The target was a DUF6252 family protein from Pseudomonas, possibly a single domain of it.

Target sequence: MDLHSTQLSAAKSLANTTRAHINRNGTGFDYSPNWYGSALNDELIMFVSRRIDKGEPPFPIDYDEINFTFQKGLKVGTYPLGEGRSEAVLRYRSTLHGIWPEELTASLGSITITQFEVINGDYTIVANFEFSGGFEDPNNDGGTVNIDVTQGTVTISIAP

Starting minibinder sequence: KKKKKTASFSAKDLLNKSPSEMTPEQRYMVRLFARALREFRKRKGLPLPSNPLSPDTRFTQTWEEDD

Modelled complex:
Amino acid sequence: MDLHSTQLSAAKSLANTTRAHINRNGTGFDYSPNWYGSALNDELIMFVSRRIDKGEPPFPIDYDEINFTFQKGLKVGTYPLGEGRSEAVLRYRSTLHGIWPEELTASLGSITITQFEVINGDYTIVANFEFSGGFEDPNNDGGTVNIDVTQGTVTISIAP
Amino acid sequence: KKKKKTASFSAKDLLNKSPSEMTPEQRYMVRLFARALREFRKRKGLPLPSNPLSPDTRFTQTWEEDD
Repeated sequence: MDLHSTQLSAAKSLANTTRAHINRNGTGFDYSPNWYGSALNDELIMFVSRRIDKGEPPFPIDYDEINFTFQKGLKVGTYPLGEGRSEAVLRYRSTLHGIWPEELTASLGSITITQFEVINGDYTIVANFEFSGGFEDPNNDGGTVNIDVTQGTVTISIAP
Repeated sequence: KKKKKTASFSAKDLLNKSPSEMTPEQRYMVRLFARALREFRKRKGLPLPSNPLSPDTRFTQTWEEDD
């Protein structure tokens, strides 16, 4: 077996994935999306994953989402998340808990990038992440929503 | 089993279209990226872009469908 060809096939066969465990106000569940979108220009890479429960793109009705925004040209390493950070920004959004969407931009946490490169013309990012935050419940006066996202993994492959 | 589907386009493909000529999927992806770019520029302390879409902006969507 050609080890070089096998490694290239493995890298080329890496599909976009996102996995995480999400705890919302003490209720935990696994995040396993069924839709991915990406966009990039000379400054920025955006990668969006969605777990669409009802509706279809472009008009999802019930879904949640983990969204990644990366500055171009980052090196392998660990980047803190939260206010004042621009290298990587992670967000969680959900329409699953009422009429008004919930949205959290990570205020605590980090993302550890283990690959950030071009491989055979494909732009590849592999990372582990965790983040958390809280906000006023948009669907329940006086309520608070606390989100913990743990055991995060993401593989992003964007072909030329 | 499930099939993987992919759709791709570039902002260059949209340069000669009015908003009404874009597909709903294209408008969706453009809206998401325009927000992300504005937020990125704000966090960097940079001017907001006059055109959120450079011609070299590329978009890809991937999803699964049942056979």

Every structure and outcome described here came from computational prediction, and none was measured in a laboratory.

The first round made the binder swaps L37M and S54I, and predicted affinity was essentially unchanged. In the helix, M37 lay against target L44 as leucine had, consistent with one flexible hydrophobic side chain replacing another. Loop position 54 only grazed target N41 with either residue. The starting design remained the current lead.

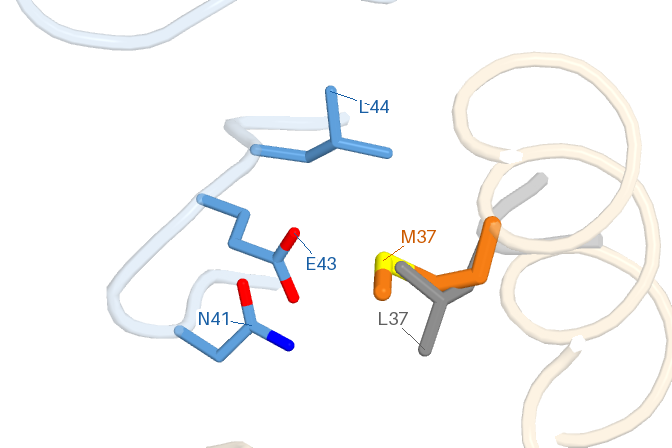
L37M near target N41, E43 and L44, with the old side chain gray, the new one orange and target residues blue. Each close-up shows one of several predicted models, with close polar atoms joined by dashes; a bond that most other predictions lack is treated as absent in the text.

Round two combined L37V with R43K and ranked about level with the current lead. Valine still reached target L44. Lysine preserved the hydrogen bond from helix position 43 to the backbone of target R85 and the contact with S86, but no longer met V89. Neither swap was kept.

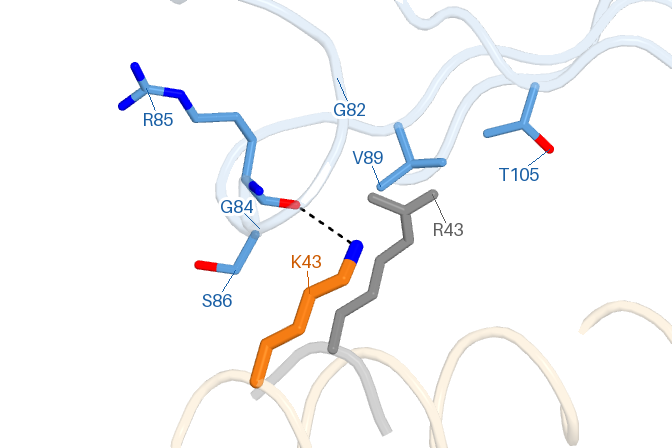
R43K with target R85, S86, V89 and nearby residues.

With F33D and F59Y in round three, the modelled interface deteriorated. Binder F33 had extended from the helix across target A39, L40, N41, L44 and M46, whereas aspartate offered only a hydrogen bond to N41. On the binder's strand, Y59 retained the contact with target A39. Putting a small, charged group on a largely hydrophobic patch was the likelier cause, although the swaps were not tested separately. Both were discarded.

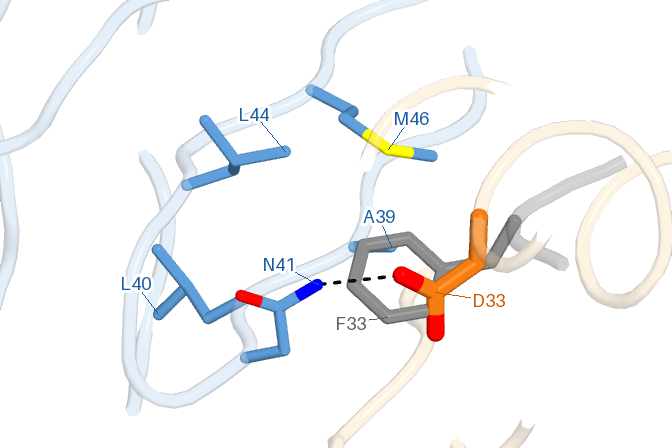
F33D against target A39, L40, N41, L44 and M46.

P24L, in round four, made no appreciable difference to predicted binding. Proline at this end of the binder's helix had rested on target P58 and F59, and leucine touched only F59. This loop contact appeared to tolerate some rearrangement, but proline stayed.

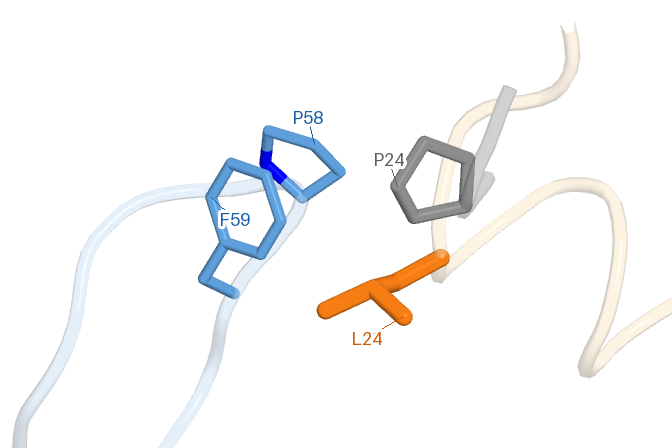
P24L beside target P58 and F59, with the old binder laid onto the new pose.

Round five introduced R35K, and the ranking held steady. Arginine in the helix had formed a salt bridge with target E103 while lying close to the like charges of target R91 and R93. Lysine made no lasting contact, so the lost attraction may have been offset by relief from repulsion. The swap was not adopted.

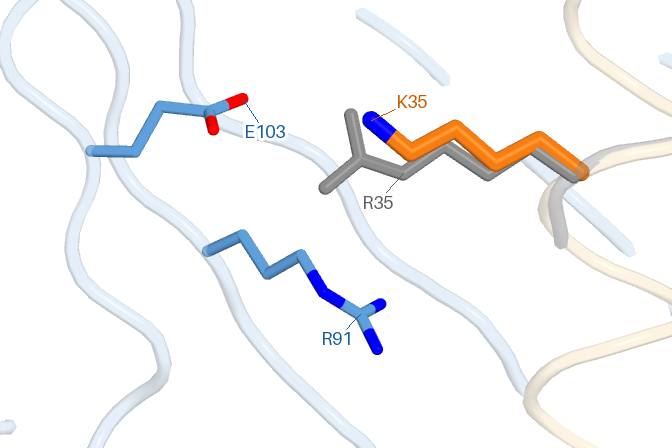
R35K near target R91 and E103.

Predicted affinity was also similar after Q61F in round six. Glutamine and phenylalanine both lay against target W35 from the binder's strand, and the aromatic ring brought no evident advantage. A backbone hydrogen bond appeared between binder E64 and target N34, as it had in the previous round, but the current lead was unchanged.

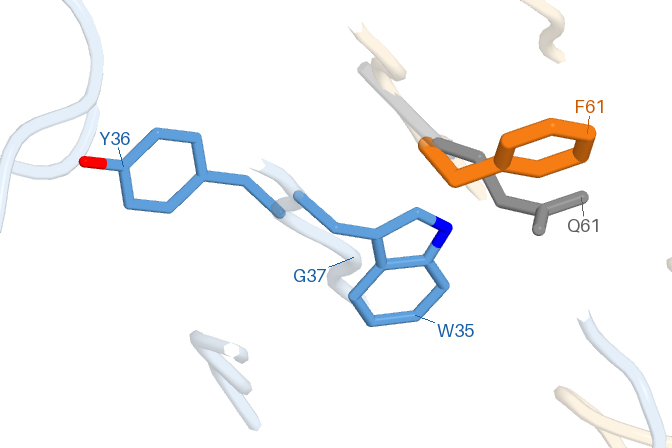
Q61F alongside target W35, Y36 and G37.

Round seven paired E39D with W63Y and left the modelled interface about as favorable as before. The shorter acid at helix position 39 still formed a salt bridge with target R91, and the smaller ring at strand position 63 still met target W35. Each swap preserved the chemistry of its contact, and neither was carried forward.

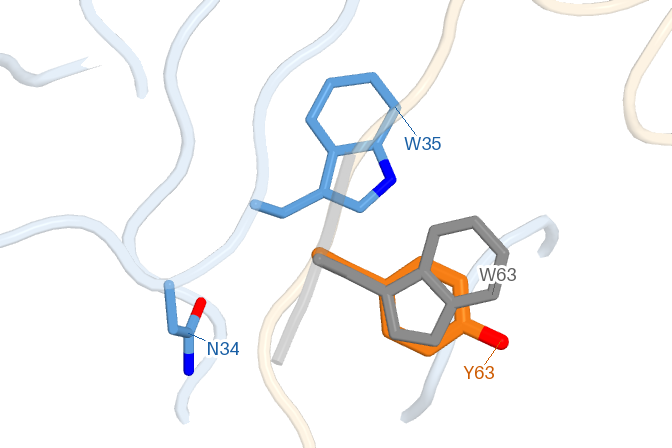
W63Y next to target N34 and W35.

In round eight, Y28F and Q61V together were predicted to stabilize the complex. Removing the hydroxyl at helix position 28 cost a hydrogen bond to target R50, but the ring remained against W35, R50 and P58. V61 kept the contact with target W35, while binder L32 gained one with V48 and the backbone bond from binder E64 to N34 formed again. Closer nonpolar packing may have helped, as may valine's preference for strands, but neither swap could be credited alone. This design became the current lead.

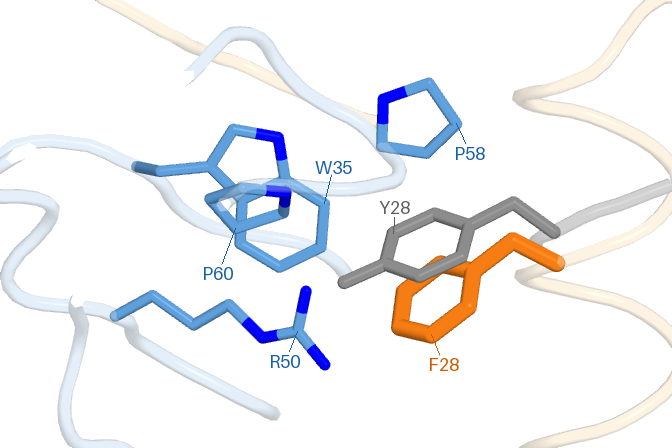
Y28F among target W35, R50, P58 and P60.

Predicted binding was weaker in round nine, which introduced L37S and T57P. Serine only brushed target E43 and L44, where leucine had sat firmly against L44. Loop position 57 stayed at the margin of target L40 and N41, and binder R43 lost a hydrogen bond to the backbone of target G82. Reduced hydrophobic cover or a stiffened loop could have been responsible, and both swaps were dropped.

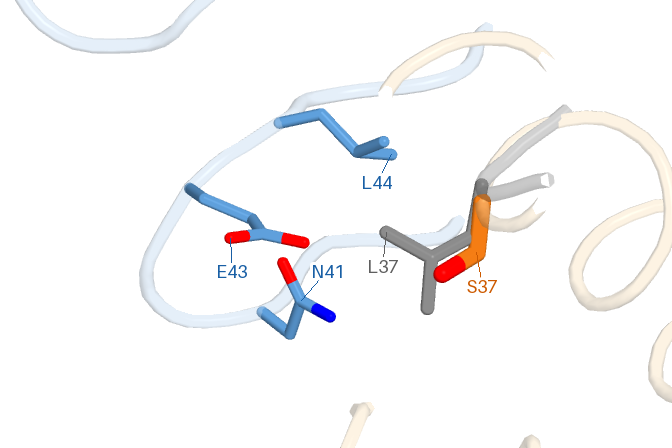
L37S near target N41, E43 and L44.

Round ten applied S54I alone, and predicted affinity was higher. Serine had grazed target N41 and isoleucine made no persistent contact, so the effect was probably indirect. Nearby, binder T57 gained packing on target A39 and a hydrogen bond to N41, suggesting a better-seated loop, although some contacts elsewhere disappeared. The swap had brought no gain alongside L37M in round one, so its value seemed to depend on context. It joined Y28F and Q61V in the current lead.

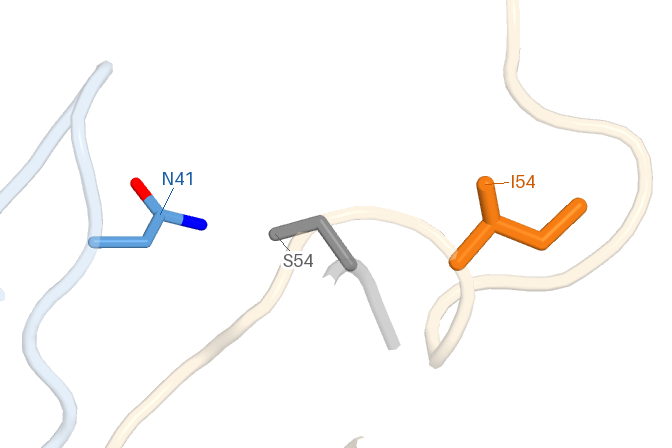
S54I and target N41.

The design carrying D56L ranked worse in round eleven. Both aspartate and leucine made only glancing contact with target L40 and N41. However, the neighboring binder T57 lost its hold on target A39 and N41, and binder K44 lost its hydrogen bond to Q71. Aspartate may have helped shape the binder's loop, and it was retained.

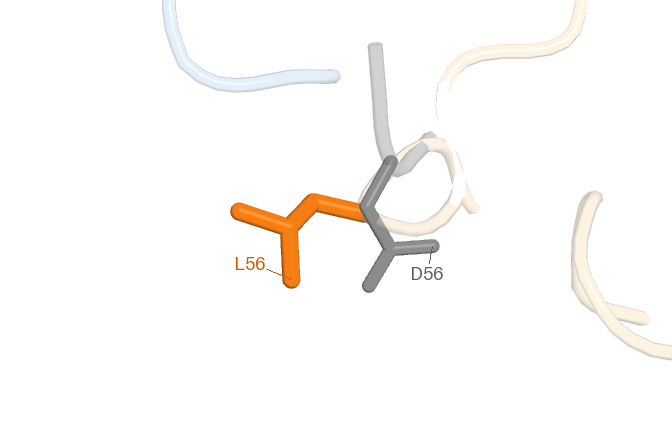
D56L, with no target residue close enough to be drawn.

A36E in round twelve had little net effect on predicted binding. Glutamate kept alanine's contact with target M46 and reached farther from the helix, hydrogen bonding to T69 and forming a salt bridge with R91. Binder E39 meanwhile lost its own bridge to R91, so the target arginine may simply have exchanged partners. The current lead kept alanine.

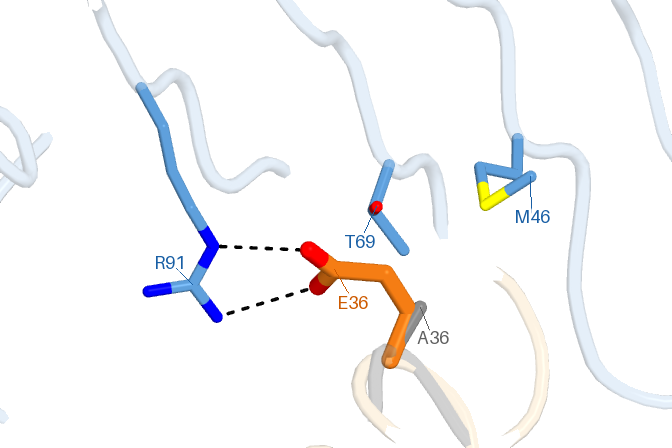
A36E with target M46, T69 and R91.

Round thirteen made the swaps E25K and L46F, which neither raised nor lowered the ranking appreciably. Glutamate in the helix had leaned on target P58, while lysine merely skimmed W35. Binder loop position 46 remained on the fringe of target E43. The negative charge at position 25 thus looked dispensable, but neither swap was taken up.

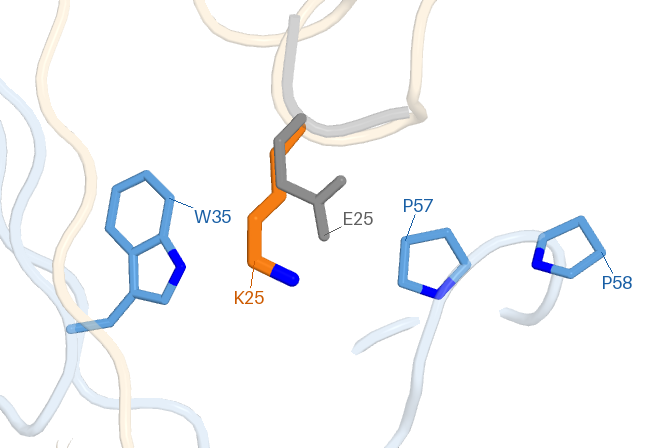
E25K near target W35, P57 and P58.

L37V, made alone in round fourteen, was predicted to destabilize the complex greatly. Valine actually packed against target L44, which leucine only grazed in the current lead, so the local contact did not explain the result. Elsewhere, binder T57 lost its contacts with target A39 and N41, and binder K44 its bond to Q71. Since valine had been tolerated with R43K in round two, its branched side chain may have conflicted specifically with the arrangement reached after the later swaps. Leucine was kept.

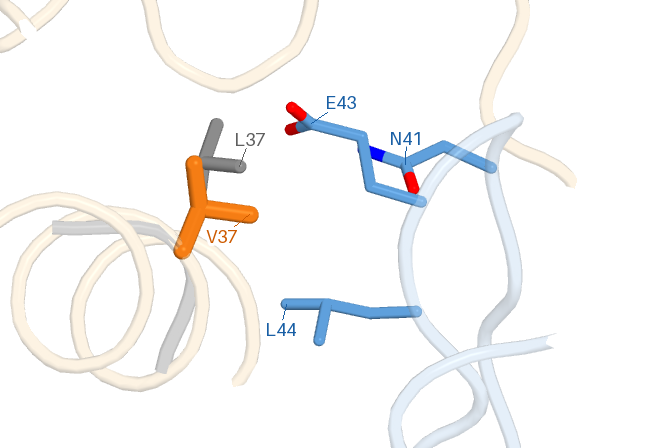
L37V beside target N41, E43 and L44.

Round fifteen brought A36E together with D56N, and predicted affinity was lower. E36 again engaged target M46, T69 and R91, while N56 stayed at the edge of target L40, N41 and D42. Binder T57 once more lost its contacts with A39 and N41. Because A36E alone had been neutral, the decline pointed to D56N or to the combination, in keeping with the cost of replacing D56 in round eleven. The pair was rejected.

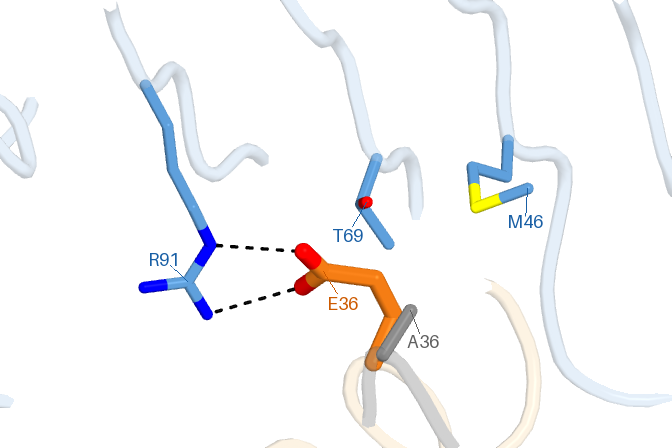
A36E, made together with D56N, facing target M46, T69 and R91.

With A7L and E25H in round sixteen, the modelled interface improved. Position 7, on the binder's first strand, had no stable target contact before or after. Glutamate at position 25 had touched only target P58, but histidine hydrogen bonded to W35 and packed against W35, P57 and P58. Binder W63 also reached target P57, and binder R43 regained its bond to the backbone of G82. A compact polar ring plausibly suited this tryptophan and proline surface better than glutamate or lysine, though a contribution from A7L could not be excluded. Both swaps were kept.

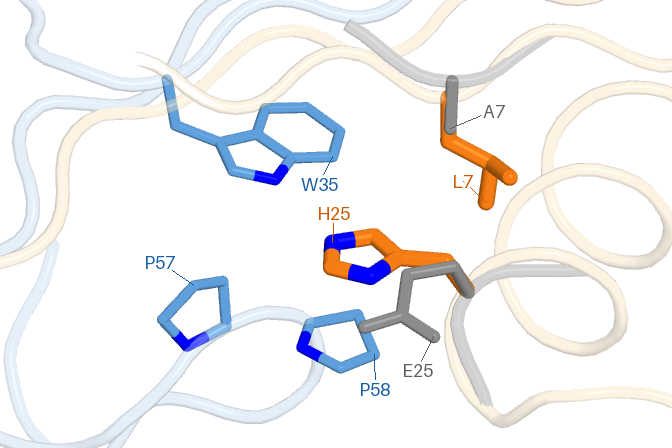
E25H, made together with A7L, with target W35, P57 and P58 drawn.

That design was the best overall. Carrying A7L, E25H, Y28F, S54I and Q61V, it ranked far better than the starting design and had a confidently predicted interface.

Final sequence: KKKKKTLSFSAKDLLNKSPSEMTPHQRFMVRLFARALREFRKRKGLPLPSNPLIPDTRFTVTWEEDD

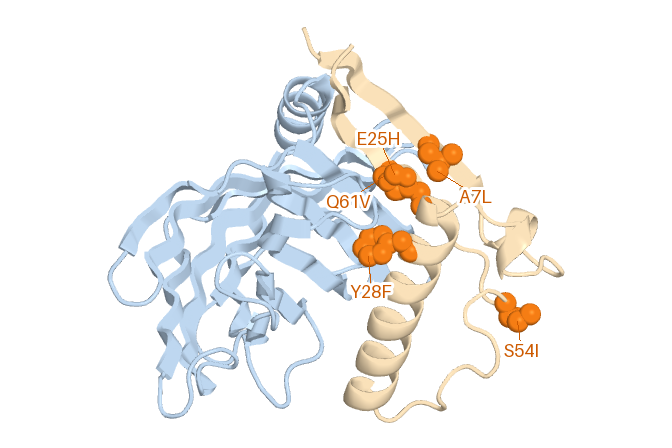
The whole final complex, with the target pale blue, the binder pale orange and the side chains that differ from the start shown as orange spheres.

Taken together, the predictions favored a binder that laid a helix across the target's sheet and paired a strand with its edge. Binder R58, T60, T62 and E64 supplied backbone hydrogen bonds to target L40, S38, Y36 and N34. Around target W35 and the P57 to F59 loop, the best design used rings and nonpolar side chains at binder P24, H25, F28, M29, V61 and W63. The patch formed by target L44, M46 and V48 was covered by hydrophobic binder L32, F33, A36, L37 and F40. At the rim, binder R35, E39 and R41 met opposite charges on target E103, R91 and E43, while binder R43 and K44 donated hydrogen bonds to the G82 to R85 loop and Q71.

The predictions also favored I54 and D56 in the binder's loop, with T57 seated against target A39 and N41. They argued against replacing D56 or shortening L37 in the improved design and, less directly, against an acid at position 33 or proline at 57. Extra polar contacts from position 36 brought no predicted gain.